Single replacements in a minibinder against a Cytophagales receiver domain protein

The target is a response regulator receiver domain-containing protein from Cytophagales.

Target sequence: MDSKAMTPTIMLVDDSSICNLIMRKGLSQLPISADIHDFTDPVYAFSQLTVLQPTLIFLDLNMPELDGWGFLERMRETDQHHRVIILTSSTSAIDRARCNEFSNILSYQTKPVTRSFLDSLPQFLQPRP

Starting binder sequence: MSWMELFELARKDAERFRGFIPVLAEMYAEELVAEREAARRVRAIEKTEDIGEFLRRARALFEWLDEKARERQ

Predicted structure:
Amino acid sequence: MDSKAMTPTIMLVDDSSICNLIMRKGLSQLPISADIHDFTDPVYAFSQLTVLQPTLIFLDLNMPELDGWGFLERMRETDQHHRVIILTSSTSAIDRARCNEFSNILSYQTKPVTRSFLDSLPQFLQPRP
Amino acid sequence: MSWMELFELARKDAERFRGFIPVLAEMYAEELVAEREAARRVRAIEKTEDIGEFLRRARALFEWLDEKARERQ
Repeated sequence: MDSKAMTPTIMLVDDSSICNLIMRKGLSQLPISADIHDFTDPVYAFSQLTVLQPTLIFLDLNMPELDGWGFLERMRETDQHHRVIILTSSTSAIDRARCNEFSNILSYQTKPVTRSFLDSLPQFLQPRP
Repeated sequence: MSWMELFELARKDAERFRGFIPVLAEMYAEELVAEREAARRVRAIEKTEDIGEFLRRARALFEWLDEKARERQ
């Protein structure tokens, strides 16, 4: 019985639908319930932030129309500070260094994620009384 | 998400799906590598060049995985 737990809301933002599906499968196997919303269109995903109020966003960097950095900048411009984990194929040192520009980036993870990383996620998703 | 739910969504982009099989095996090694029969099927799928045959084999594997999951409940 868990009268105090909130169901965390997770947004998966990646223009590759299969990458979102693989993450959704992995998240579904964790010992927690999560409300998972996956998006291949980052502009639409951004519009949903106020509705969804996500606990955590997994965000790819290389997307058409609005890349991950543009997504983060729009969040900052609209005073939205939801927690973000970068999940991308980019190994660029420039990309890693640029994370310092944003205080809400928790981690920079290169695809594919490891089982160990997936197993660590519940600690980020539970409210801590 | 069940394995068959993943298959039905992933088959919409079959060539990318095929390319992600090694990623799936790495991320889900307990289901896809440690289990002997699953490992055999994954290796056969990885060698399959025809996209139609790939989809048939992937579907069969994912159905089998769901059946095994139900047997363990």

All structures and binding changes described here come from computational prediction, and none was measured at the bench.

The first candidate changes L to V at position 9, in the binder's first helix. Computed against the starting design, which is the template until something beats it, the replacement is negative for binding. L9 rests against the target's L21, while the valine version has no reliable bound arrangement. Valine is shorter and less comfortable in a helix, so lost reach or a less stable helix could be responsible.

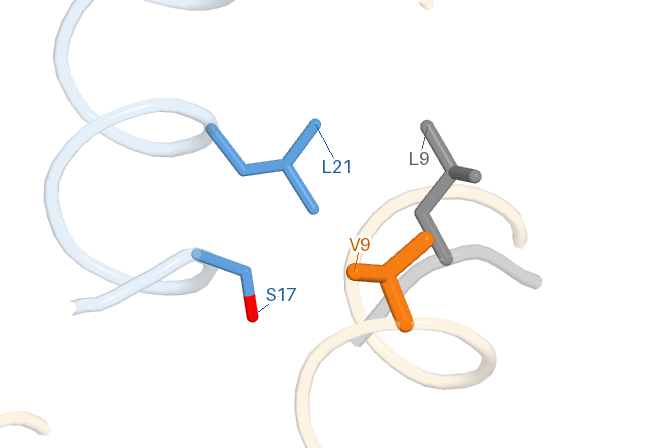
L to V at position 9, with the old side chain in gray, the new one in orange and target residues S17 and L21 in blue. Throughout, dashed lines are the polar contacts of just the one model drawn; the text goes by what most predictions agree on, which may be fewer bonds.

With F to E at position 20, in the second helix, the binder is predicted to hold the target more avidly. F20 lies against the target's I18, C19 and I22, whereas E20 touches I22 and P112 in a shifted pose. The binder's F17 now meets target C19, and its M27 gains contact with G26 and a backbone hydrogen bond to Q29. Meanwhile binder M1 gives up packing against target R24 and K25 and a backbone hydrogen bond to S28. The benefit may come from reseating the second helix more than from the charge itself. This candidate becomes the template.

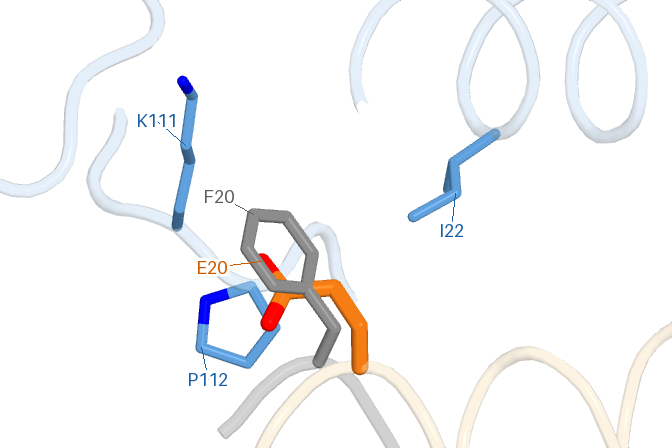
F to E at position 20, with the old binder laid onto the new pose beside target I22, K111 and P112.

If M to H at position 27 is introduced, modelled binding weakens sharply. M27, in the second helix, sits against the target's G26 and Q29, and with histidine the binder cannot be placed with confidence. Glycine has no side chain and leaves room for a partner to fill, a job for which histidine may be too short and polar.

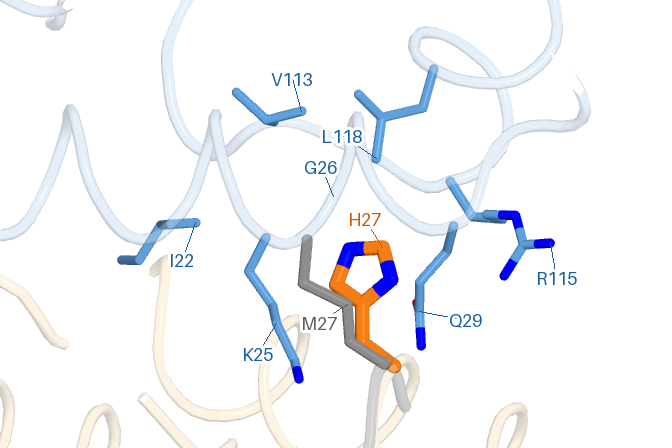
M to H at position 27, among target residues including I22, G26, Q29 and V113.

For E to Y at position 31, further along the same helix, affinity is estimated to be far lower than the template's. E31 only grazes the target's Q29, yet the tyrosine candidate has no dependable pose. So faint a contact does not explain so large a loss.

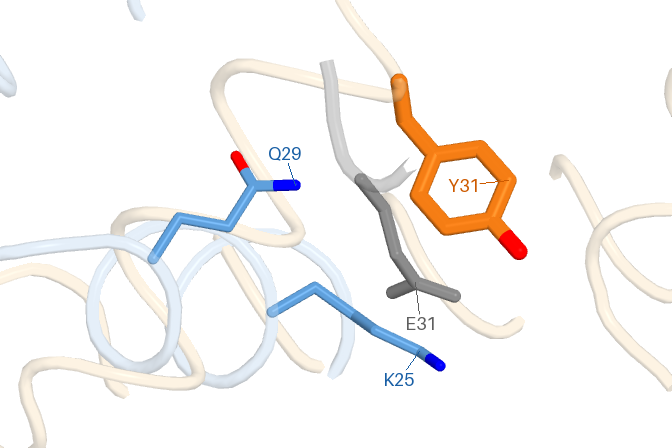
E to Y at position 31, near target K25 and Q29.

L to I at position 6, in the first helix, is expected to leave binding about as it is. Both side chains lean on the target's L21 and K25, which suggests that this spot accepts either shape of a medium-sized hydrophobic residue. The template keeps L6.

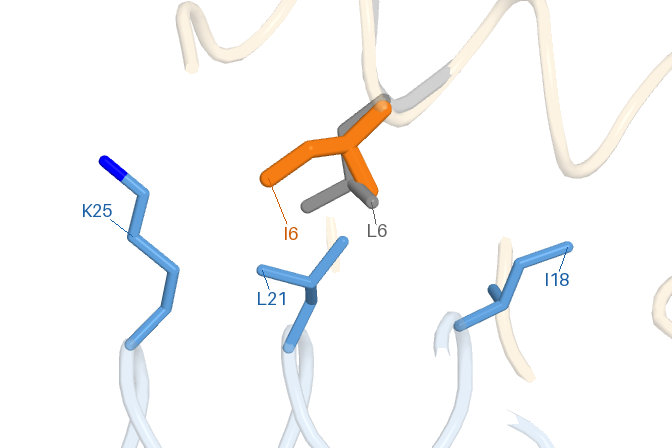
L to I at position 6, with target I18, L21 and K25.

With E to L at position 31 in place, the prediction is for much poorer binding. The glancing contact with target Q29 again gives way to an uncertain placement. Both an aromatic and an aliphatic replacement do badly here, so glutamate's charge or its preference for water may matter, although the contacts do not establish that.

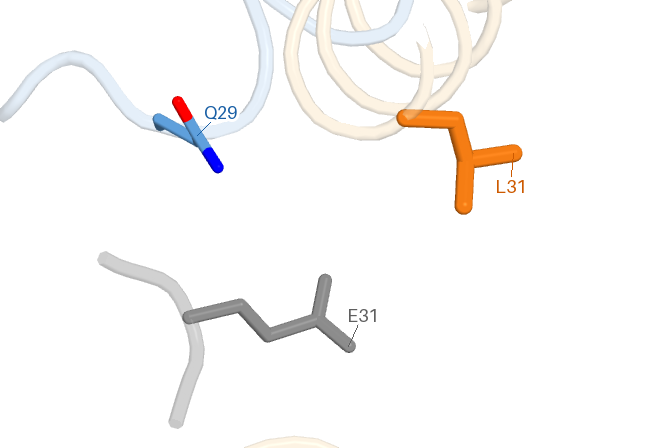
E to L at position 31, beside target Q29.

W to F at position 3, near the start of the first helix, computes as positive for binding relative to the template. Either ring lies against the target's K25, whose long hydrocarbon stem makes a good surface for an aromatic group. The smaller ring may fit more easily, but the unchanged contacts leave the reason open. F3 is carried forward alongside E20.

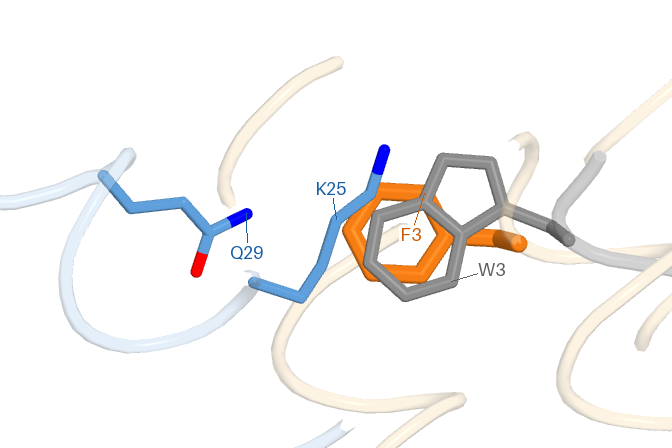
W to F at position 3, with target K25 and Q29.

With S to W at position 2, in the loop before the first helix, the modelled binder grips the target far less well. S2 just brushes the target's K25, and the tryptophan candidate finds no convincing way to dock. A large ring could crowd the spot where the binder's M1, F3 and L6 already gather around that lysine.

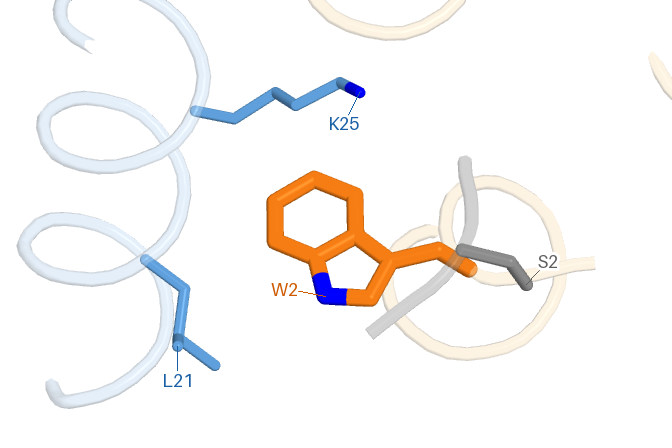
S to W at position 2, next to target L21 and K25.

If R to K at position 16 goes into the second helix, predicted binding stays about the same. R16 makes only marginal contact with the target's S16, and the lysine has no consistent partner on the target. The position looks peripheral, at least while its positive charge is preserved. R16 stays in the template.

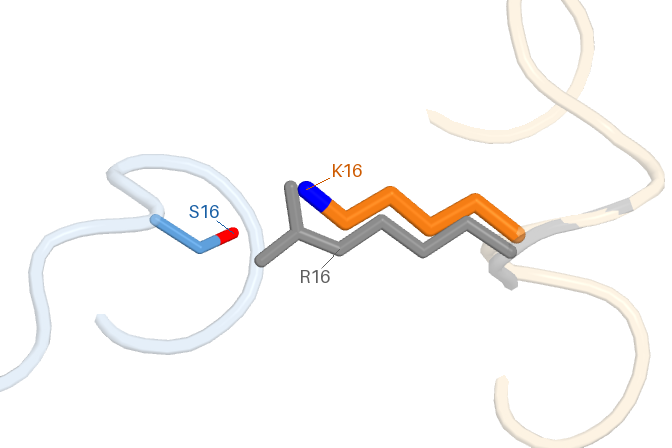
R to K at binder position 16, with the target's S16.

The candidate with F to I at position 3 has an estimated affinity far below the template's. F3 covers target K25, but I3 keeps no stable contact with the target. The binder's M1 loses its contact with L21 and its backbone hydrogen bond to K25, and binder L6 also leaves K25. That lysine instead meets M27 and Y28 of the binder's second helix and forms a salt bridge with E31. These new contacts apparently cannot make up for loosening the binder's N-terminal end.

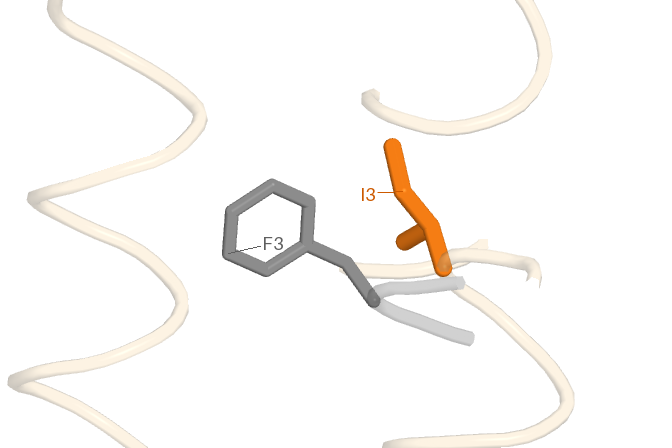
F to I at position 3, with no target residue close enough to be drawn.

F to E at position 3 is expected to weaken binding greatly. A glutamate beside the target's K25 could in principle form a salt bridge, but no trustworthy pose emerges once the ring is gone. The likely lesson is that this position needs to cover the lysine's stem more than to match its charge.

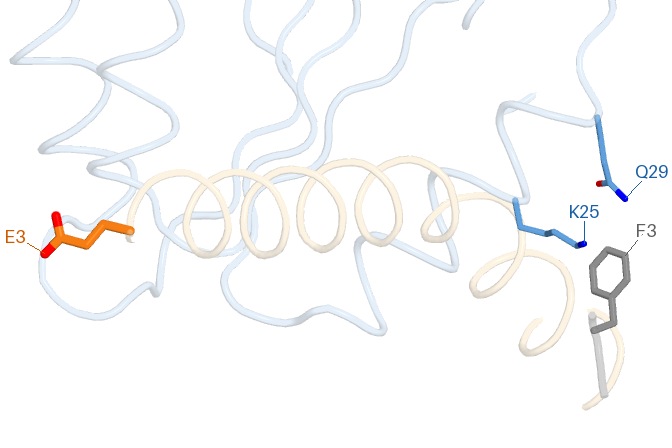
F to E at position 3, near target K25 and Q29.

With F to Y at position 3 in place, the binder is predicted to bind worse. Y3 still lies against target K25 and adds a hydrogen bond to Q29. However, binder M27 trades its packing against G26 and Q29 for K25, and binder M1 loses target L21. The extra hydroxyl seems to buy a hydrogen bond at the cost of more useful packing nearby, and F3 remains.

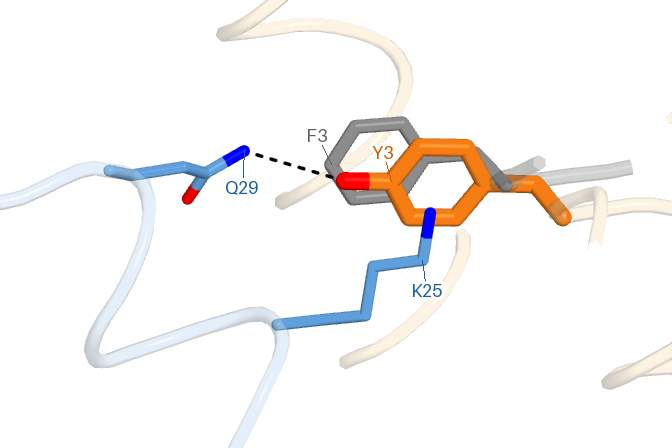
F to Y at position 3, alongside target K25 and Q29.

Computed against the template, M to D at position 27 is strongly negative for binding. Where methionine reaches the target's G26 and Q29, aspartate leaves the complex without a well-defined arrangement. As with histidine, a shorter polar group seems ill suited here, and burying a charge would add a further cost.

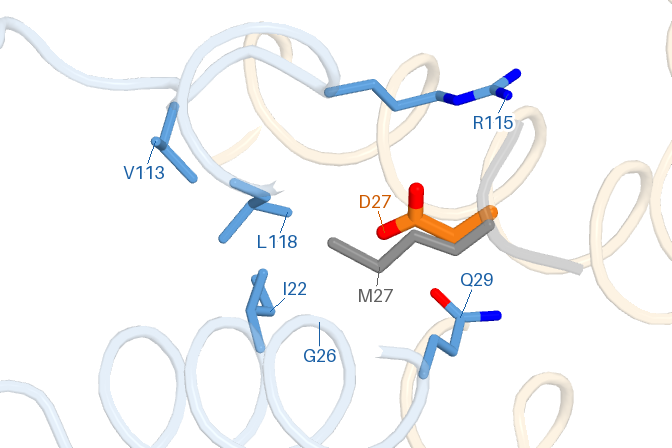
M to D at position 27, with target residues including G26, Q29, V113 and R115.

With L to R at position 24, in the second helix, the binder is expected to hold on far less tightly. Its L24 presses against the target's I22, and the arginine candidate has no credible docked position. A long, charged side chain is probably a poor substitute in this hydrophobic pairing.

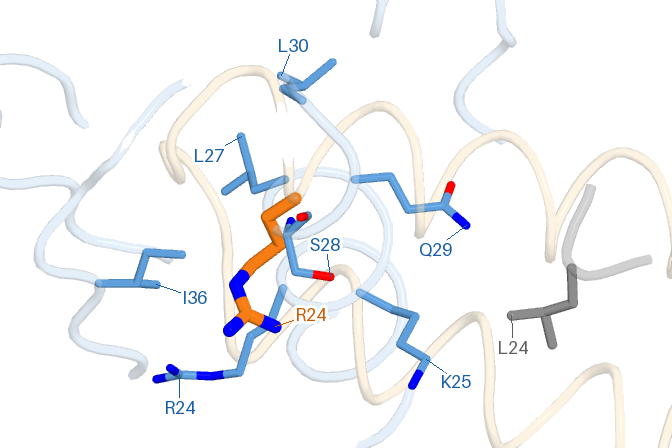
L to R at binder position 24, with target residues including K25, S28 and Q29.

If V to N at position 23 is introduced, computed binding drops steeply. V23, also in the second helix, touches P112 and V113 in a target loop, while the asparagine version cannot be positioned reliably. Those nonpolar side chains presumably offer an amide little in exchange for the water it must shed.

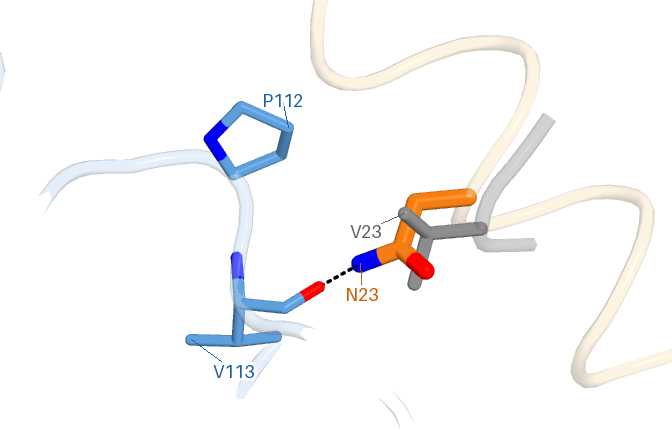
V to N at position 23, beside target P112 and V113.

For F to N at position 3, estimated affinity is much lower than the template's. The ring on target K25 is removed, and no clear binding mode remains. Isoleucine, glutamate and asparagine differ widely in chemistry but all fare badly, which points to a need for a flat aromatic face.

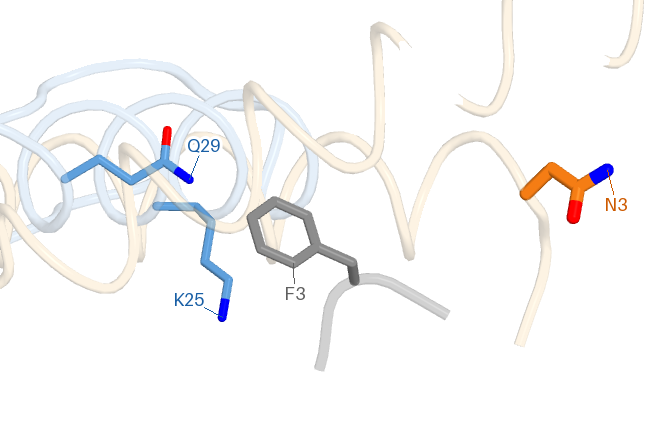
F to N at position 3, with target K25 and Q29.

M to W at position 27 is expected to improve binding by a large margin. W27 keeps methionine's packing against the target's G26 and Q29 and also reaches I22, V113 and L118. The backbone hydrogen bond to Q29 goes, as does the packing of binder E30 against target R115. The broad, mostly nonpolar indole appears to fill the space between the target's G26 helix and its V113 and L118, which the smaller, more polar histidine and aspartate probably cannot do. This candidate becomes the template.

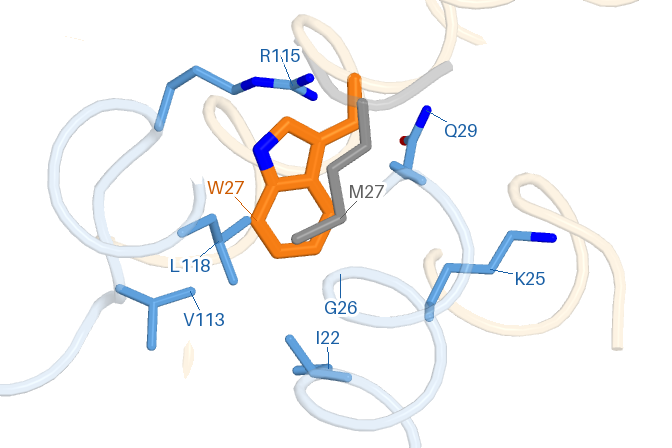
M to W at position 27, among target residues including I22, G26, Q29, V113 and L118.

The best design overall therefore carries W to F at position 3, F to E at position 20 and M to W at position 27. It is predicted to bind far better than the starting design, and its interface is modelled with confidence.

Final binder sequence: MSFMELFELARKDAERFRGEIPVLAEWYAEELVAEREAARRVRAIEKTEDIGEFLRRARALFEWLDEKARERQ

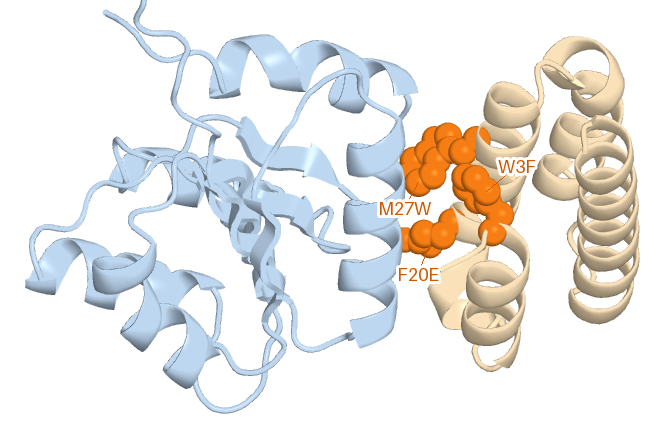
The whole final complex, with the target in pale blue, the binder in pale orange and the side chains that differ from the start as orange spheres.

For this target, the predictions favor a binder that covers the helical face from I18 to Q29 and extends to P112, V113 and L118. On the binder's second helix, that means a large, mostly nonpolar residue at position 27, with tryptophan the best of those tried, supported by hydrophobic V23 on target P112 and L24 on target I22. Glutamate is preferred to phenylalanine at position 20, in a pose where binder F17 covers target I18 and C19. In the final model, binder E30 also forms a salt bridge with target R115, though neither F17 nor E30 was varied.

On the first helix, the predictions favor an aromatic ring at position 3 against target K25, with phenylalanine ahead of both tryptophan and tyrosine. Position 6 takes leucine or isoleucine, and position 9 does better with leucine than valine. The replacements to avoid are non-aromatic residues at position 3, polar or charged ones at positions 23, 24 and 27, tryptophan at position 2, and tyrosine or leucine at position 31. Those last two positions hardly touch the target in the models, so sparse contact is no guarantee that a residue is free to change.